Our starting design was a 68-residue, three-helix minibinder against an ESAT-6 secretion system EspG family protein from Catellatospora.

Target sequence: MAQCTAVGNSTVYRIYTSDDLGTVYAKTRRLLDLRSPTCCRSYVSAYIELDTHRDLARYLPLDRAHISADVPAELFDQVAAVLDPHLPATRRMARGRDGSAYLMAGLSNDVIAALSELPQLEATVFTREHELHEDPADLVVAAVGTDPASLSWRVCWHGRHNGAGFELGLNGVEMWHRDPVPGHSLYVHVGPDEEELAQGLARAVRGGILGEAASGW

Starting binder: SELDEELEYLVLEGFGTAIDFISDMDEDEFDEAIKFLNELEDEYIDDEEIAPNVRLIRYHIKKKFNKR

Co-folded model of the target and the binder:
């Protein structure tokens, strides 16, 4: 039985950047093929940032996705009135000290309809962890347009374990303790002191180490 | 630790109070918070009610410190 340990912090390297989404995505899929087949837990998740909640409908096909938003104090009563009926008790909104709140709701036609009655809110869509055979990446890449987004694969590398995986950052999304990079970027996560592994992964997709390492997961 | 206990409370019972907790976090608490939330995610990975709370709190902590 392969031993699974708690996910720890990783070191992350950017290994490729391009405005050509097709090329970056092809390299992303090649990284997935390099994963260890013996890792006992592998999964993928997605996060998408939206300027306006009206764009949520593009992501409705995502299985068991959620939306979140920062609700400014002046909108709290309006948002609570329409959305509280759709929230479980553990997610009921509550005002912070400045009157603002976090909203999280399951992505559904009912939630989208309720939100249509509200002023524009910035929103984030995020998914549950998908098993790799249920990978949402094709769906996200097809729907994303210009939305900043990321897809994160937690996998193990051959001969390596803990804190491993890779990410596709779309449309200049902010990733880890670093400034946004225009276009689409591919990142690999390795353990501490594993820069040689990151270099090997980069070479395998005809990329290279771009910039400095950062703290990851 | 006290940080870990607060995070576990937010995940399990107190999501509505998360905004003030996260607003009050110091940058030096970030690494421990993320590490512990990753552990909580592993513990609750199959719990469709709790796992989203873990991911949401982690998202907002990262947003506070990672976007600016």
């Amino acid at each position: 039985m392969a031993q699974c340990t708690a996910v720890g912090n990783s070191t992350v390297y950017r290994i490729y950047t391009s405005d050509d989404l097709g090329t970056v995505y092809a390299k992303t899929r090649r990284l997935l093929d390099l994963r260890s087949p013996t890792c006992c837990r592998s999964y993928v998740s997605a996060y998408i940032e939206l300027d306006t909640h009206r764009d949520l409908a593009r992501y409705l096909p995502l299985d068991r996705a959620h939306i979140s938003a920062d609700v400014p104090a002046e909108l709290f009563d309006q948002v609570a009135a329409v959305l509280d009926p759709h929230l479980p008790a553990t997610r009921r909104m509550a005002r912070g000290r400045d009157g603002s709140a976090y909203l999280m709701a399951g992505l559904s036609n009912d939630v989208i309809a309720a939100l249509s009655e509200l002023p524009q809110l910035e929103a984030t869509v995020f998914t549950r962890e998908h098993e790799l055979h249920e990978d949402p990446a094709d769906l996200v890449v097809a729907a994303v347009g210009t939305d900043p987004a990321s897809l994160s694969w937690r996998v193990c590398w051959h001969g390596r374990h803990n804190g491993a995986g890779f990410e596709l950052g779309l449309n200049g999304v902010e990733m880890w303790h670093r400034d946004p990079v225009p276009g689409h970027s591919l990142y690999v996560h390795v353990g501490p002191d594993e820069e040689e592994l990151a270099q090997g992964l980069a070479r395998a997709v005809r990329g290279g180490i771009l910039g400095e390492a950062a703290s990851g997961w | 630790s006290e940080l870990d206990e607060e995070l576990e409370y937010l995940v399990l019972e107190g999501f509505g109070t998360a905004i003030d907790f996260i607003s009050d976090m110091d940058e030096d608490e970030f690494d421990e918070a993320i590490k512990f939330l990753n552990e909580l995610e592993d513990e609750y990975i199959d719990d469709e009610e709790i796992a989203p709370n873990v991911r949401l709190i982690r998202y907002h902590i990262k947003k506070k410190f990672n976007k600016r």

Helix 1 lay against the target's Y102 and R97, helix 3 crossed strands bearing the target's Y47, M104 and F126, and the tail reached target W176. Structures and outcomes alike were computed rather than measured, with each change judged from a predicted interface. Mutations were always in the binder, and the parent sequence was the best design so far.

## Mutant 1

With G16L, D20E, I34V and R68M in place, the binder was predicted to fall far below the parent sequence. No reliable pose emerged. Three of these positions had only grazed the target, but D20 in helix 1 had held target R97 by a salt bridge and a backbone hydrogen bond. Glutamate's extra length may have spoiled that geometry.

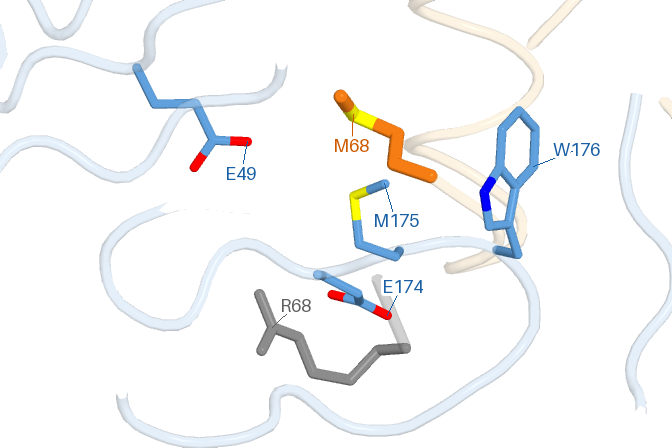
R68M, laid onto the parent's pose, with the old side chain gray, the new one orange, and target E49, E174, M175 and W176 blue. These views use one predicted model apiece and draw its polar contacts as dashes; only those that persist from model to model count as bonds in the text.

## Mutant 2

Benchmarked against the parent sequence, the D20E, Y59W mutant ranked lower for predicted binding. Its pose was also uncertain. Y59 in helix 3 had rested on target Y47 and hydrogen-bonded to target T124. Tryptophan is bulkier and lacks the hydroxyl, though D20E could equally have been responsible.

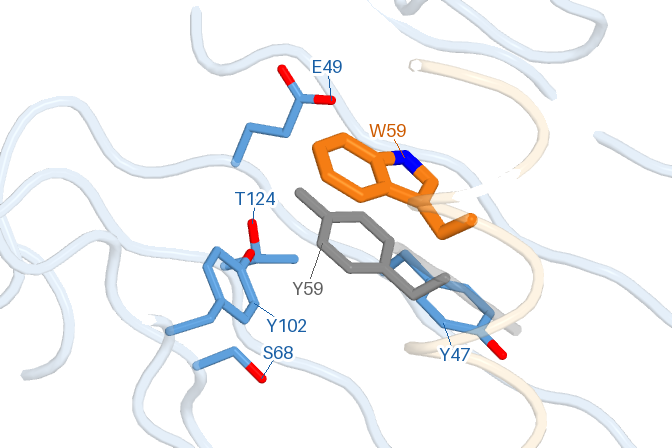
Y59W among target Y47, S68, Y102 and T124.

## Mutant 3

I19P, D42E, N53V and R58K versus the parent sequence: the predicted advantage went to the mutant. In helix 3, V53 replaced a hydrogen bond to target R91 with packing, while K58 sat clear of target R154, perhaps easing repulsion. P19 retained only target Y102 from isoleucine's contacts, and position 42 stayed marginal. No single mutation could be credited, and all four were carried forward.

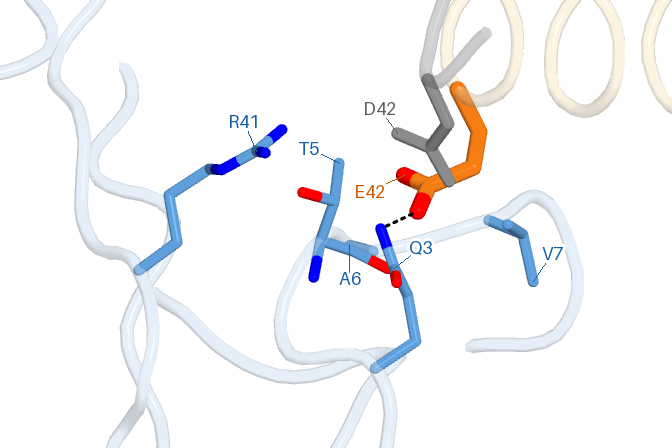
D42E near target A6, V7 and R41.

## Mutant 4

When the binder took on V11Y and S23W, its modelled engagement was severely impaired. These helix 1 positions had only brushed target R91 and R97, respectively. Large rings may have lacked room there, but no dependable pose showed it.

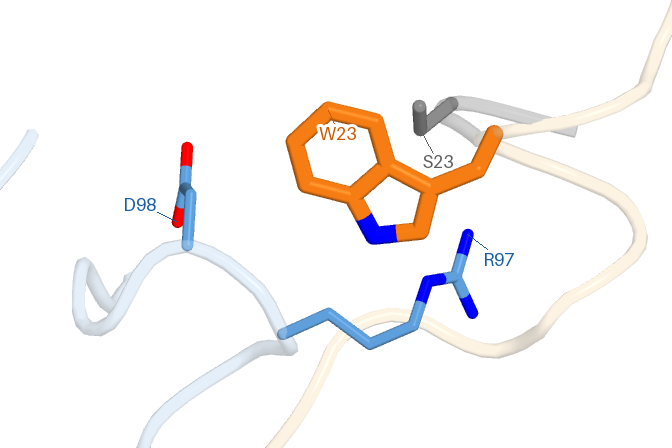
S23W, laid onto the parent's pose, beside target R97 and D98.

## Mutant 5

Next came I45L with K67R, predicted to bind more tightly than the parent sequence. In the loop before helix 3, isoleucine had lain against target Y43, and leucine also reached target E129, suggesting that its branching fitted better. Position 67 lost a faint touch on target R178, while binder L56 regained target F126. Both mutations were kept.

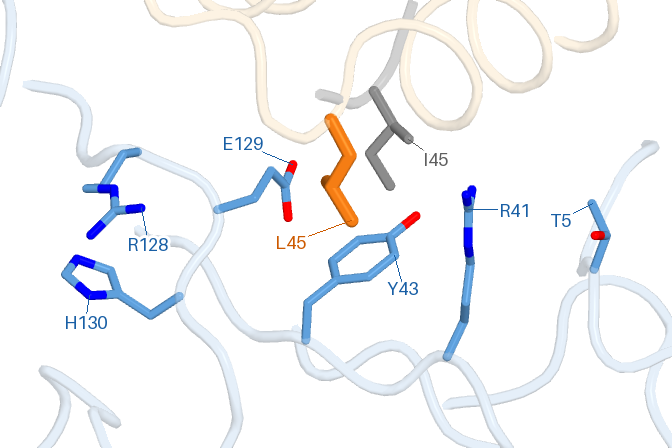
I45L among target Y43, R128 and E129.

## Mutant 6

With F15L, E48R, K58E and N66Q in place, the binder was predicted to trail the parent sequence badly. It had no convincing pose. F15 had covered target Y102 and M104, N66 had hydrogen-bonded to target W176's backbone, and E48 had paired with target R64, which arginine would repel. Any benefit from putting an acid at 58, near target R154, was hidden.

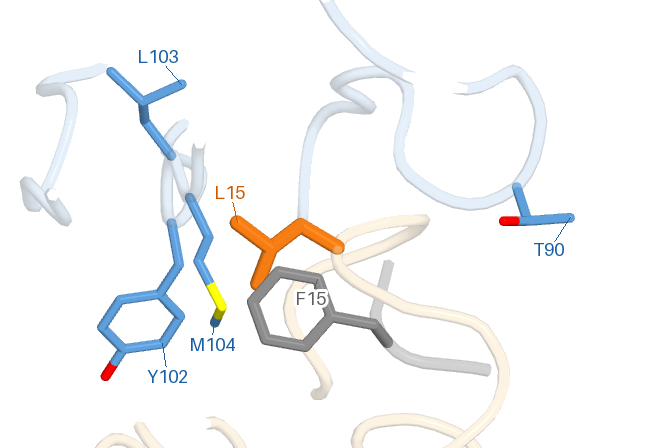
F15L beside target Y102 and M104.

## Mutant 7

Against the parent sequence, the K35R, L45Q, E49Y, P52D mutant ranked far lower for predicted binding. The binder shifted. Q45 lost leucine's packing, Y49 leaned on target R91 without the earlier backbone hydrogen bond, and R35 made no lasting contact. D52 gained a hydrogen bond to target H66, but its charge may have suited the nearby greasy strands poorly.

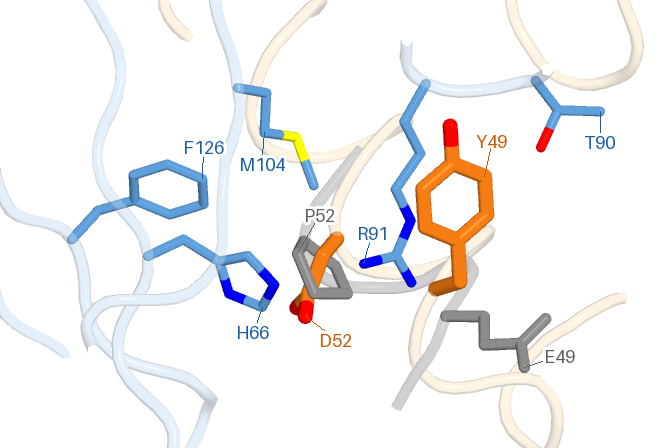
P52D and E49Y near target H66, R91, M104 and F126.

## Mutant 8

D20H, I22L and E43Q versus the parent sequence: a large predicted advantage to the parent. L22 still touched target Y102, and position 43 stayed off the interface. H20 hydrogen-bonded to target R97 but lost the salt bridge and the packing on target G96. Alongside the glutamate mutants, this suggested that both aspartate's charge and its short reach mattered.

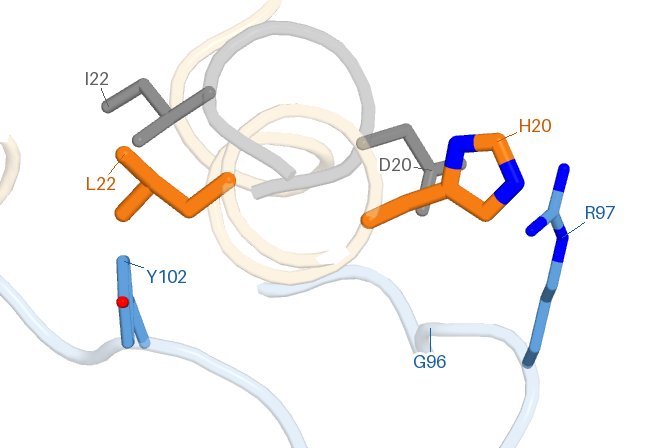
D20H and I22L with target G96, R97 and Y102.

## Mutant 9

Once the binder took on E49V and P52Q, its predicted engagement dropped sharply. Position 49 lost its backbone hydrogen bond to target R91, and although Q52 still met target H66, the binder moved. Either the loop preferred glutamate or the start of helix 3 disfavored a polar residue, or both.

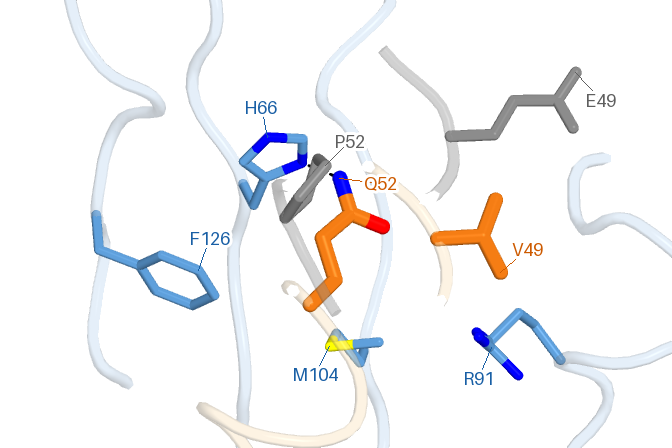
P52Q and E49V near target H66, R91, M104 and F126.

## Mutant 10

K35R, E42F and P52A came out probably indistinguishable from the parent sequence in predicted binding. In helix 2, F42 gave up glutamate's bonds to target R41 and Y43, and R35 stayed clear. A52 added target M104 and F126 to proline's contact with target H66, so a small nonpolar residue seemed acceptable there. Gains and losses may have cancelled, and the parent stayed.

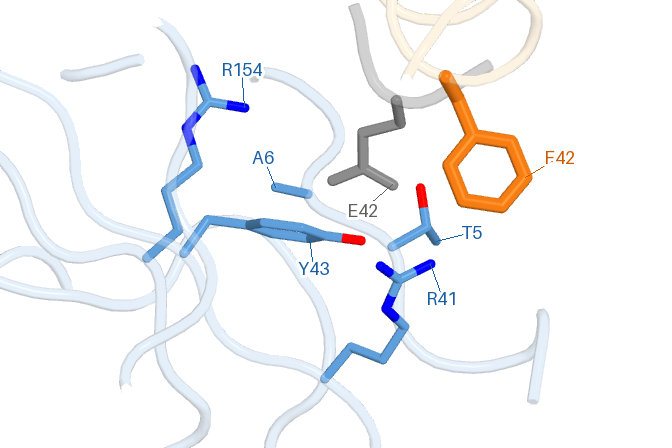
E42F near target R41, Y43 and R154.

## Mutant 11

With L45Y, E49Q, L56S and K63M in place, the binder was predicted to do far worse than the parent sequence. No trustworthy pose remained. Serine could hardly replace L56's packing on target M104 and F126, and methionine could not keep K63's salt bridge to target D70. Both loop mutations also altered residues that had touched the target.

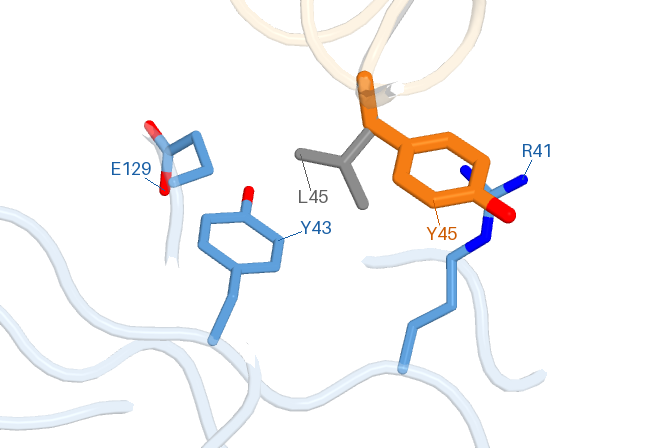
L45Y, laid onto the parent's pose, beside target R41, Y43 and E129.

## Mutant 12

Compared with the parent sequence, the E49Q, Y59N, N66D mutant ranked much lower for predicted binding. Its placement was unresolved. Asparagine at 59 removed the ring that had lain on target Y47 and T124, a plausible cost, but the changes at 49 and 66 also involved hydrogen-bonding positions.

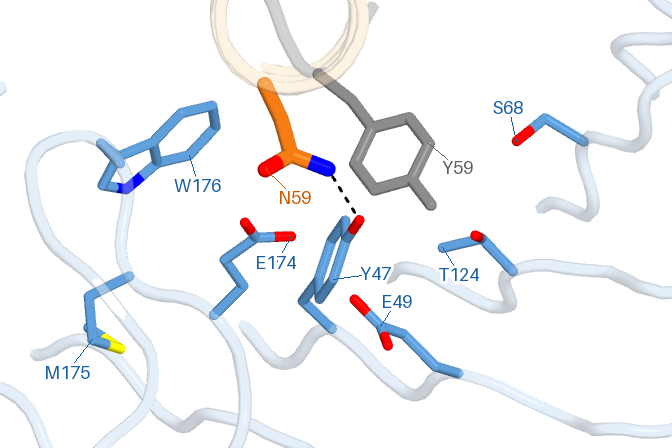
Y59N among target Y47, E49, S68 and T124.

## Mutant 13

K62I and N66F versus the parent sequence: the prediction strongly favored the parent. Both original residues had rested on target W176. I62 scarcely reached it, F66 lost the hydrogen bond to its backbone, and the pose moved. Added hydrophobicity apparently could not replace that polar contact.

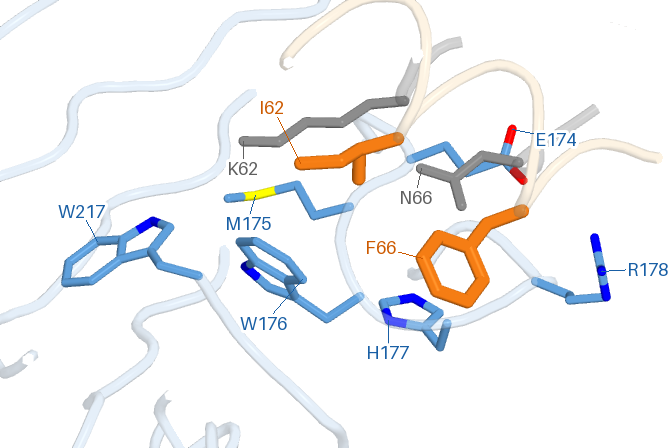
N66F and K62I near target E174, W176 and R178.

## Mutant 14

When the binder took on E39L, Y59L and K62V, its modelled engagement was greatly weakened. There was no firm pose to inspect. E39 had been off the interface, and K62 had leaned on target W176. Leucine at 59 offered neither ring nor hydroxyl, again hinting that tyrosine fitted particularly well.

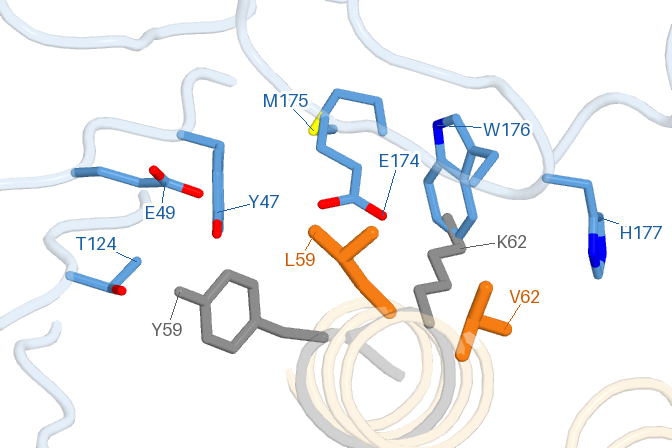
Y59L and K62V near target Y47, T124 and W176.

## Mutant 15

I34Y, L56Y and N66M were predicted to bind more loosely than the parent sequence. Y34 gained packing on target W217, but M66 lost target W176. Y56 kept target M104 while trading target S68 and F126 for Y102, and the binder shifted. Tyrosine may have been too large where serine had been too small.

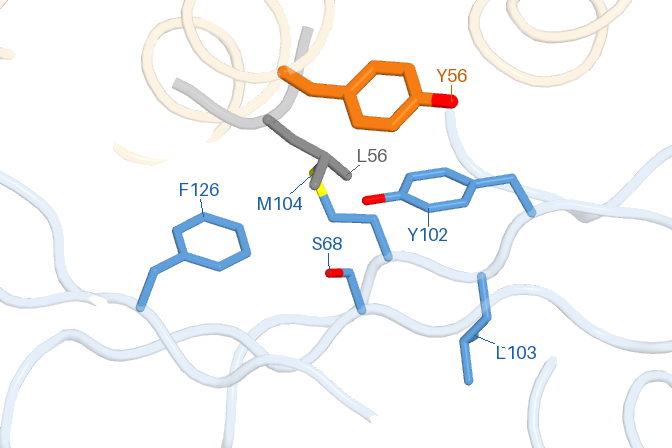
L56Y among target S68, Y102, M104 and F126.

## Mutant 16

With A18L and R55K in place, the binder was predicted to outbind the parent sequence. L18 put a larger nonpolar group against target Y102. In helix 3, R55 had bonded to target Y47 and T127. The slimmer K55 hydrogen-bonded to target S45, lay along target Y47 and F126, and formed a salt bridge with target E129. Either could have helped, and both were retained.

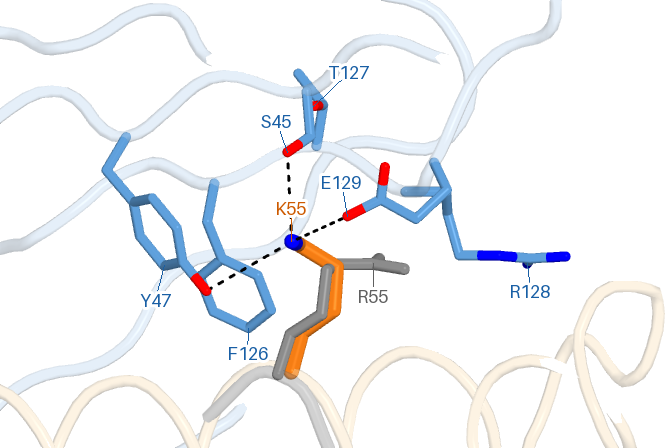
R55K among target S45, Y47, F126 and E129.

## Mutant 17

Benchmarked against the parent sequence, the E13D, H60K, K62E mutant ranked higher for predicted binding. K60 kept histidine's packing on target Y102 and added a salt bridge to target D70, while binder K63 now paired with target E49. Matching two lysines to two acids was the likeliest explanation, since neither D13 nor E62 held a contact. All three were kept.

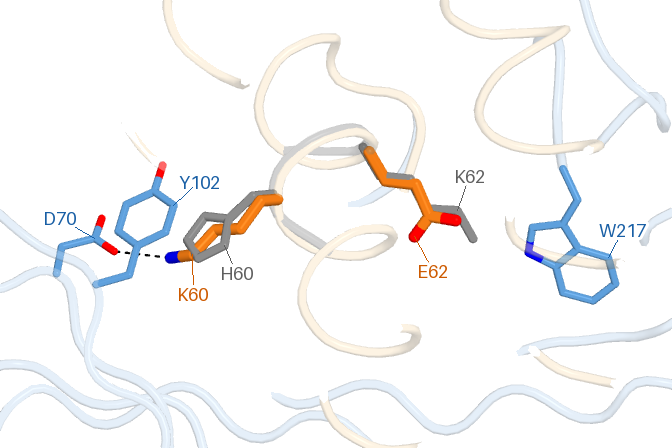
H60K and K62E with target D70, Y102 and W217.

## What the predictions favored

That last mutant was the best overall, with a confidently modelled interface and predicted binding far above the start.

Final binder: SELDEELEYLVLDGFGTLPDFISDMDEDEFDEAIKFLNELEEEYLDDEEIAPVVKLIKYKIEKKFNRR

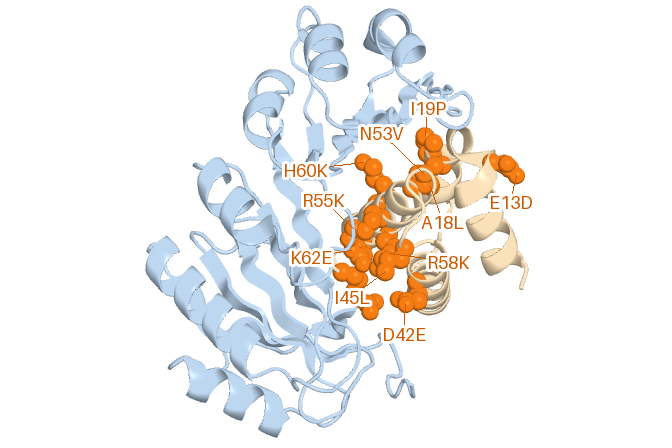
The final complex, with the target pale blue, the binder pale orange, and side chains that differ from the start as orange spheres.

Because mutations came in groups, these preferences remained inferences. The predictions favored nonpolar cover for the target's Y102, M104 and F126, supplied by binder F15, L18, P19, V53 and L56, with a small nonpolar residue at 52. They also favored leucine at 45 against target Y43, tyrosine at 59 against target Y47, and glutamate at 49 beside target R91.

Around that core, they favored matched charges: aspartates at binder 20 and 24 for target R97, and lysines at 55, 60 and 63 for target E129, D70 and E49, respectively.

The changes to avoid, on this evidence, were replacing binder D20, Y59 or N66, resizing L56, making 45 or 52 polar, and crowding the edge of helix 1 with large rings.